Interviewer: What is the target, and where does the binder sit on it?

Designer: It is a MEKHLA domain-containing protein from Kiloniella. An 83-residue, three-helix minibinder is modelled against one of its helices and the neighbouring loops and strands. Every structure and outcome here is a computed prediction, untested by experiment.

Interviewer: The target sequence is: MPEISEFQEQHAKRLIDSFKAVTGKDLIKLDKEKSWGRQLFEAPFVVVSHNGGADPVLNYGNLIALNLWEMSWDDFTKIPSRKTAEPEFRDDRAIMLQQAKEKGYFDNYRGIRISSKGKRFLIEEAIIWTVPPIKESNNPDALRAGQAATFSSWTFL

The starting binder is: MSRKERRRELVREMIRILRGYIAELREEGMDRELVDRAERLVDRAERIFNRNPEGAAMERVEELLLEAIDIVFYLIFSMKRQR

This is the structural model for those sequences.
Amino acid sequence: MPEISEFQEQHAKRLIDSFKAVTGKDLIKLDKEKSWGRQLFEAPFVVVSHNGGADPVLNYGNLIALNLWEMSWDDFTKIPSRKTAEPEFRDDRAIMLQQAKEKGYFDNYRGIRISSKGKRFLIEEAIIWTVPPIKESNNPDALRAGQAATFSSWTFL
Amino acid sequence: MSRKERRRELVREMIRILRGYIAELREEGMDRELVDRAERLVDRAERIFNRNPEGAAMERVEELLLEAIDIVFYLIFSMKRQR
């Protein structure tokens, strides 16, 4: 079983804390006396995030996400987020923007994602929220706030 | 309204909506680099759209707008927390 890196530990804390701050809900039922990084990495639901640059790059995926996208951590965290999605221009985008402005997060996000092997899957009811900057990073894009998503189910297409 | 007309109306409506959000985000002093990028994406999408595109050109318009939407969506969260 691979060790949890310092980044994975610290970023799990950013994801967990920001989710609570933005939504008022707990992302995970956590044993605060144990590694947060391990607990989030092994959680039975997907958590992914990307940095805040102009072409955001994925910077986190827990084990179930890595398995779903069929990628190693190293490959997953080098890929622009746009390469994992099938673009779909839909009439619900205006509602999404309005809800983000009203609530500070968006629930019930729907989209089609594509694994590294070309498997398409539909996610529904994903929650998307803003993650604070990684101020200790040497990467300028990490100094901007990122975004994260979490979801518990998907349908292969 | 035909499916083609509906698609074009959706694009036109989204350009208007995005310009409104971009103007508000700029007034609130949000991340200037990202606001400028979102505006450039909408500008480019609108220039192509004004030529009544079809096929790949229309797909390009939609792709540019989706990228702008992602930036605006992100910035709206930041604006909400500043108020």

Binder Arg37, on helix 2, only grazes target Ala54. Would the Arg37Asp design bind more weakly than the start, or more strongly?

Designer: Probably neither; the predictions are roughly equal. Asp37 still just brushes Ala54, while binder Arg6 gains a salt bridge to target Asp91. Position 37 seems too peripheral for its charge to matter. The start remains the current lead.

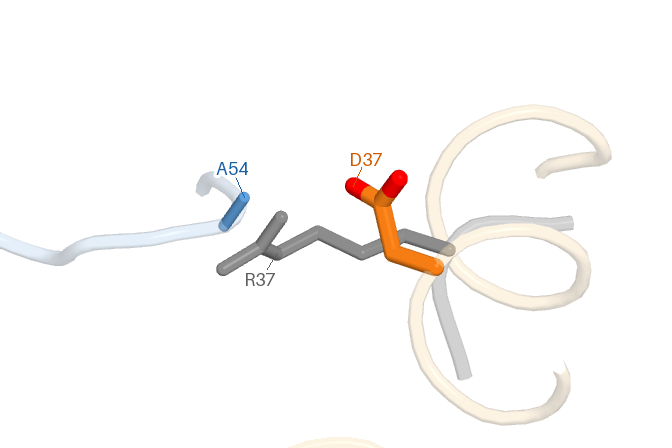
Arg37Asp beside target Ala54, with the old side chain gray, the new one orange and target residues blue. Dashes in these pictures mark polar contacts in a single prediction; the text follows the consensus of the predictions, so the two can differ.

Interviewer: Binder Glu33, also on helix 2, forms a salt bridge with target Arg144. Does Glu33Ala leave binding unchanged?

Designer: Yes, predicted binding is about the same, so the current lead stays. Ala33 makes no lasting target contact. The bridge may be worth little because water competes for both charges.

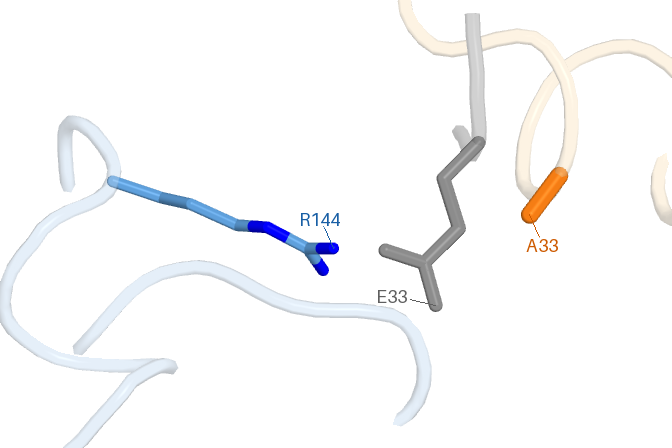
Glu33Ala with target Arg144.

Interviewer: On helix 3, binder Glu62 rests against target Phe89. So if I introduce Glu62Arg, does binding go down?

Designer: Yes, it is predicted to drop, and Glu62 stays. No reliable pose emerges, so contacts cannot explain the loss.

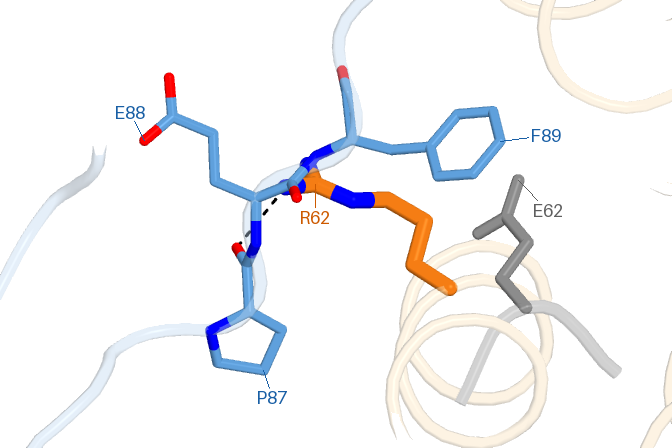
Glu62Arg with target Pro87, Glu88 and Phe89.

Interviewer: Glu33Asp shortens the binder side chain that pairs with target Arg144 but keeps its charge. Weaker than the current lead, or stronger?

Designer: Roughly equal in the model, so it isn't adopted. Asp33 has no stable contact with the target, again suggesting that this bridge is dispensable.

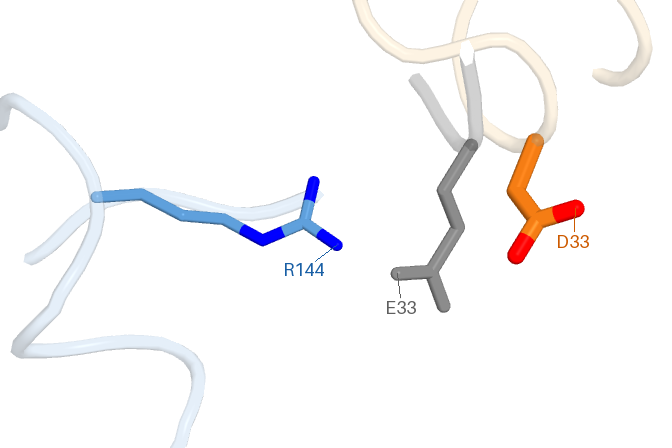
Glu33Asp with target Arg144.

Interviewer: Binder Phe77, on helix 3, lies against target Ala100, Gly104, Tyr105, Ile128, Trp129 and Thr130. Does Phe77Met leave binding unchanged?

Designer: No, predicted binding rises sharply, and this becomes the current lead. Met77 keeps those neighbours, except that it trades Thr130 for target Gln147. The contacts are so similar that they hardly explain the size of the gain. Perhaps a flexible, nonpolar chain fits between the target's helix and strand better than a rigid ring.

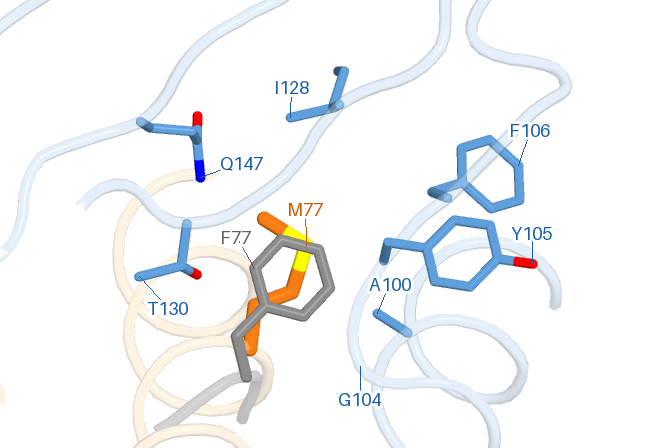
Phe77Met among target Ala100, Gly104, Tyr105, Phe106, Ile128, Thr130 and Gln147.

Interviewer: Next door, binder Ser78 just reaches target Thr130 and Ala145. If I add Ser78Val, does binding go down?

Designer: No, it is expected to go up, and the edit joins Met77 in the current lead. Val78 touches the same pair only lightly. However, binder Met77 exchanges target Trp129 for Thr130, and binder Arg81 loses its contact with Thr130. Valine may act indirectly, by adjusting how its neighbours sit.

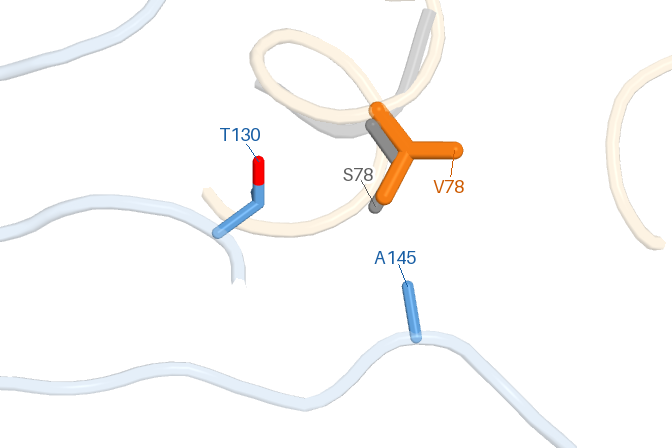
Ser78Val with target Thr130 and Ala145.

Interviewer: Binder Ile76, on helix 3, meets Leu97, Ala100 and Lys101 on the target's helix. Would the Ile76Leu design bind more weakly or more strongly?

Designer: More strongly, the model predicts, so the current lead now carries Leu76, Met77 and Val78. Leu76 has the same partners, and binder Val72 regains a contact with target Leu97. Leucine branches farther from the backbone and generally suits helices better, which may let the two helices settle together.

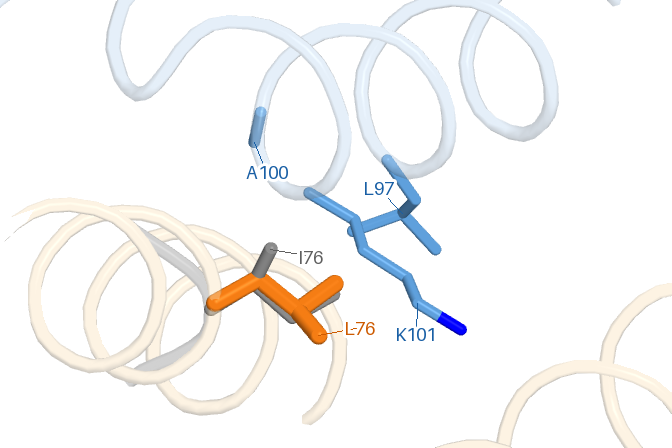
Ile76Leu with target Leu97, Ala100 and Lys101.

Interviewer: Back on helix 2, binder Arg37 skims target Ala54. Does Arg37Glu leave binding unchanged?

Designer: Yes, essentially unchanged in the prediction, and Arg37 stays. Glu37 makes the same glancing contact. Like aspartate, it suggests that the target is indifferent to charge here.

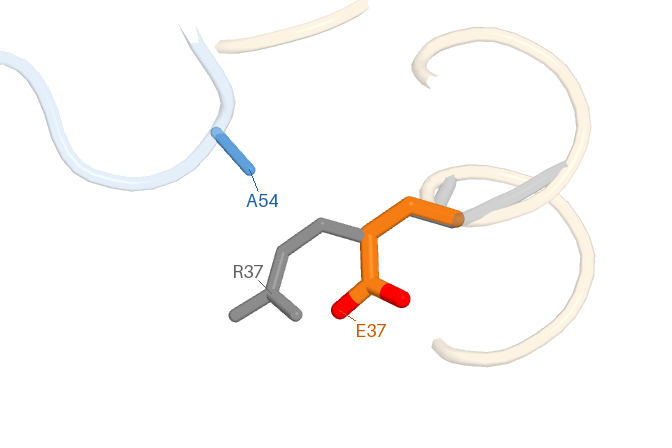
Arg37Glu with target Ala54.

Interviewer: Binder Glu33 still pairs with target Arg144. If I introduce Glu33Asp into the current lead, does binding go down?

Designer: No, computed binding holds steady, and the edit is left out. Asp33 only just reaches Arg144, so the salt bridge appears optional in this background too.

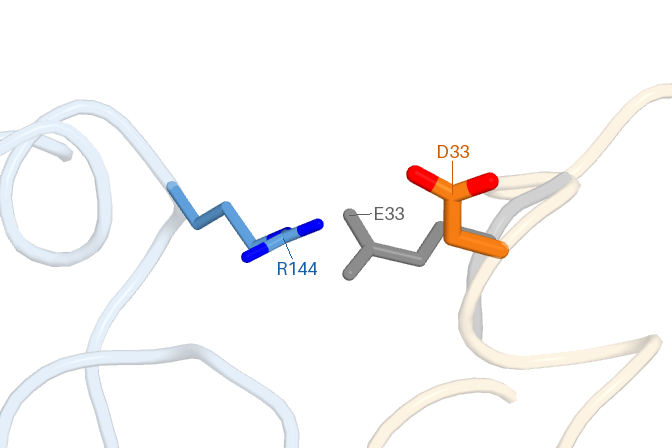
Glu33Asp beside target Arg144.

Interviewer: Binder Phe73, on helix 3, nestles among target Met96, Leu97, Ala100, Phe106 and Ile128. Would Phe73Leu make binding weaker or stronger?

Designer: Weaker, by prediction, so Phe73 stays. Leu73 keeps Met96 and Leu97 but loses the others, and binder Met77 also loses target Ile128. Leucine is hydrophobic but probably too short to span this patch as the ring does.

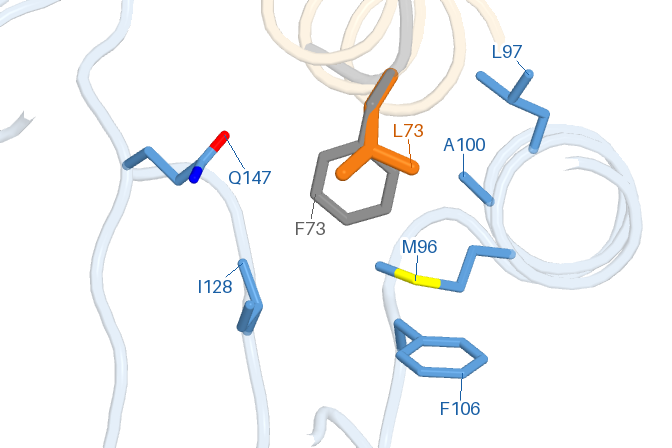
Phe73Leu among target Met96, Leu97, Ala100, Phe106, Ile128 and Gln147.

Interviewer: Binder Leu34, on helix 2, sits against target Ala54. Does Leu34Tyr leave binding unchanged?

Designer: No, predicted binding falls steeply, and Leu34 is kept. Tyr34 lies against target Gly53 and Arg144 instead. The larger, more polar ring may not fit where leucine sits beside the target's loop, and its new contacts apparently don't compensate.

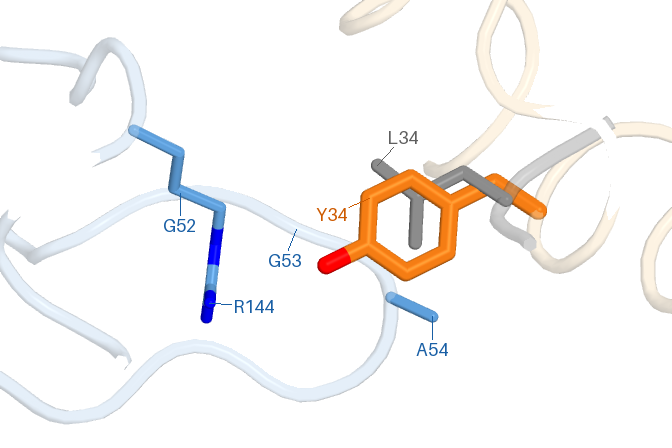
Leu34Tyr with target Gly52, Gly53, Ala54 and Arg144.

Interviewer: On helix 1, binder Tyr21 leans on target Leu97. If I remove its hydroxyl with Tyr21Phe, does binding go down?

Designer: No, it holds steady in the model, and the current lead stands. Phe21 keeps Leu97, and both it and binder Glu24 now press against target Lys101. The ring seems sufficient without the hydroxyl, while the added contacts bring no clear benefit.

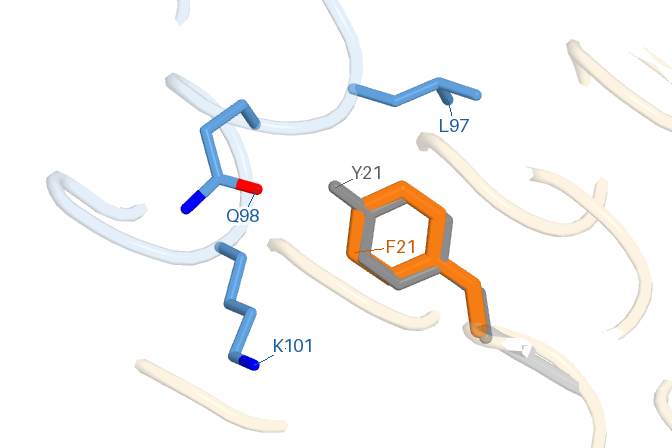
Tyr21Phe with target Leu97, Gln98 and Lys101.

Interviewer: Near the end of helix 3, binder Lys80 lies along target Glu102, Lys103 and Gly104. Would the Lys80Tyr design bind more weakly or more strongly?

Designer: Probably neither; they are predicted to be about equal, so Lys80 stays. Tyr80 covers the same residues, and binder Glu24 adds packing against target Lys101. Either a long chain or a ring can apparently cover this surface, with no need for a positive charge.

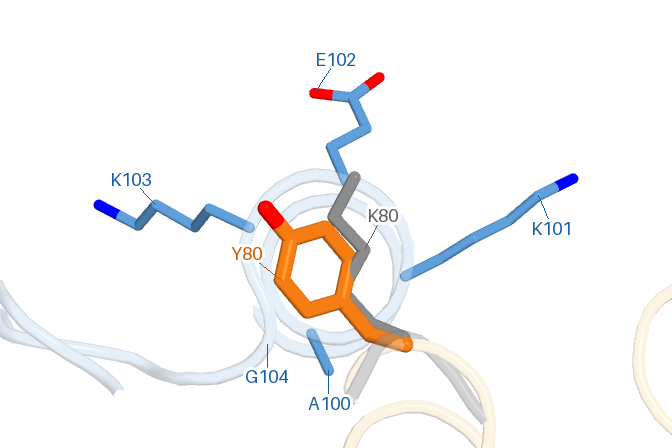
Lys80Tyr with target Ala100, Lys101, Glu102, Lys103 and Gly104.

Interviewer: Binder Val72, on helix 3, touches target Leu97. Does Val72Arg leave binding unchanged?

Designer: No, it is predicted to fall a long way, so Val72 remains. The model cannot place this binder with confidence, leaving its contacts unknown. One possibility is that a long, charged side chain is hard to accommodate in the nonpolar packing around Leu97.

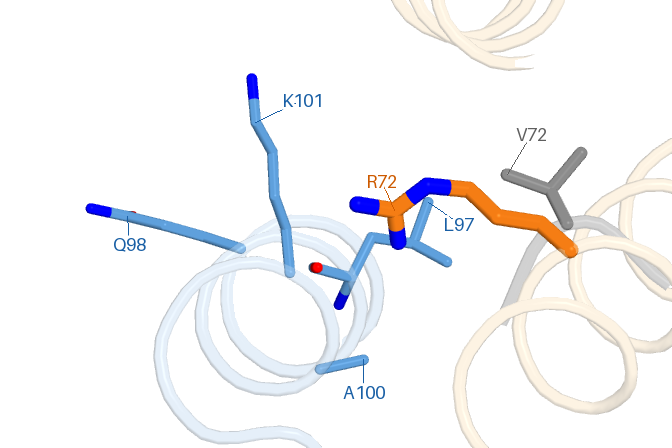
Val72Arg laid onto the earlier design's pose, with target Leu97, Gln98, Ala100 and Lys101.

Interviewer: Take binder Phe73 again, against target Met96, Leu97, Ala100, Phe106 and Ile128. If I introduce a different ring with Phe73His, does binding go down?

Designer: Yes, the predicted drop is large, and Phe73 stays. His73 keeps Met96 and Leu97 and hydrogen-bonds to target Thr130, but loses the other partners, and the whole binder shifts. Binder Tyr21 gains a hydrogen bond to the backbone of target Gln98, while binder Glu33 and Leu34 meet target Lys135 and Pro133, respectively. Meanwhile, binder Leu10 and Val11 leave target Asp91 and Phe89, and binder Asp31 loses its salt bridge to target Arg144. Taken with leucine, this suggests that the patch needs both size and nonpolar character.

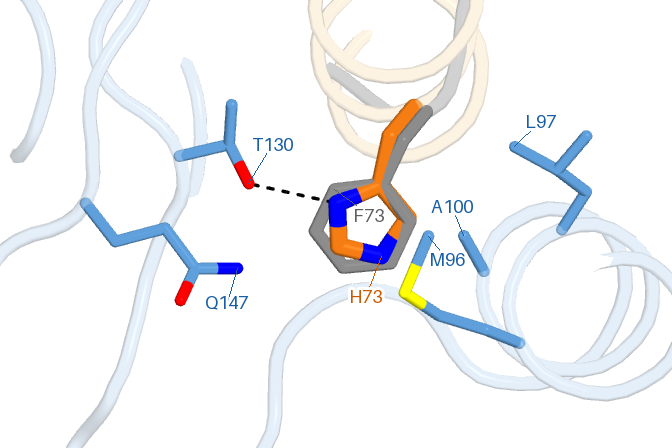
Phe73His, with the old binder laid onto the new pose, beside target Met96, Leu97, Ala100, Thr130 and Gln147.

Interviewer: Binder Ile69, on helix 3, rests on target Arg93. Would Ile69Val weaken binding or strengthen it?

Designer: Probably neither, according to the model, so Ile69 is retained. Val69 keeps Arg93 and also touches target Leu97. The smaller branched side chain seems able to do the same job.

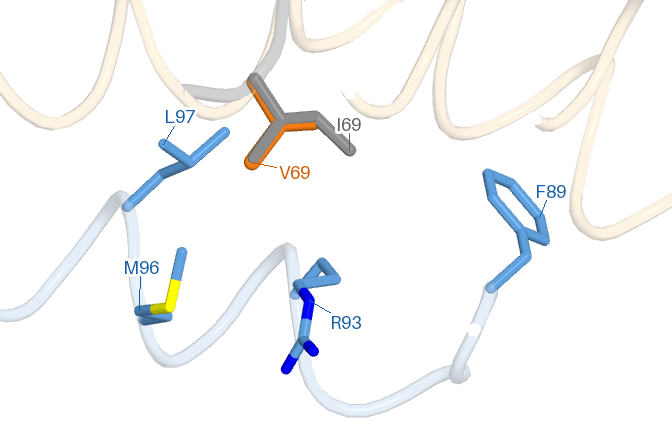
Ile69Val with target Phe89, Arg93, Met96 and Leu97.

Interviewer: A helical turn earlier, binder Leu65 contacts target Phe89. Does Leu65Ile leave binding unchanged?

Designer: Yes, expected binding is much the same, and the current lead stays. Ile65 still meets Phe89, although binder Val72 loses target Leu97. Either isomer appears to give the ring an adequate nonpolar surface.

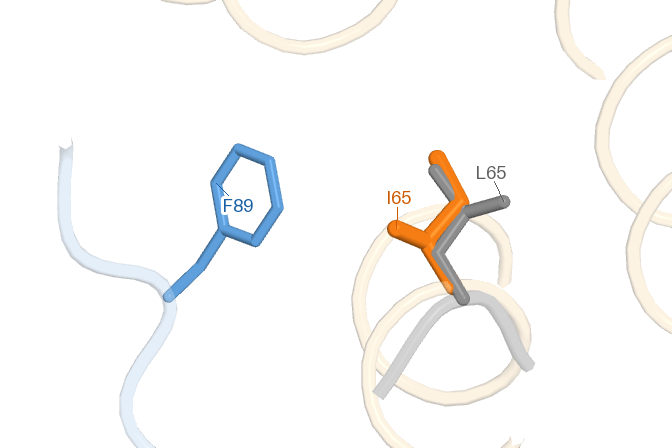
Leu65Ile with target Phe89.

Interviewer: Which design comes out best overall?

Designer: The one combining Ile76Leu, Phe77Met and Ser78Val. It is predicted to bind far better than the start, and its interface is modelled with confidence. Its sequence is: MSRKERRRELVREMIRILRGYIAELREEGMDRELVDRAERLVDRAERIFNRNPEGAAMERVEELLLEAIDIVFYLLMVMKRQR

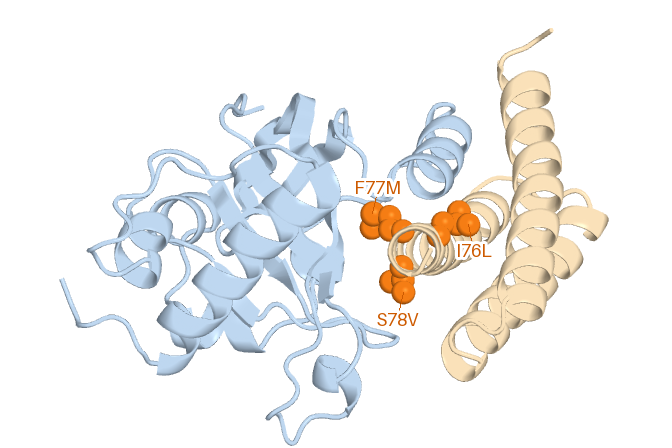
The whole final complex, with the target pale blue, the binder pale orange and the side chains that differ from the start as orange spheres.

Interviewer: So what does this target want from a binder?

Designer: The predictions favor a well-fitted, nonpolar face on binder helix 3, set against target Leu97, Ala100 and Ile128. On the binder, that means phenylalanine at 73, leucine at 76 and flexible methionine at 77, flanked by valines at 72 and 78. Binder positions 65 and 69 accept a similar aliphatic side chain, 21 takes tyrosine or phenylalanine, and the charges at 33, 37 and 80 each seem to matter little.

The predictions argue against a smaller or more polar side chain at binder position 73, arginine in place of Val72 or Glu62, and a bulky tyrosine where binder Leu34 meets the target's loop.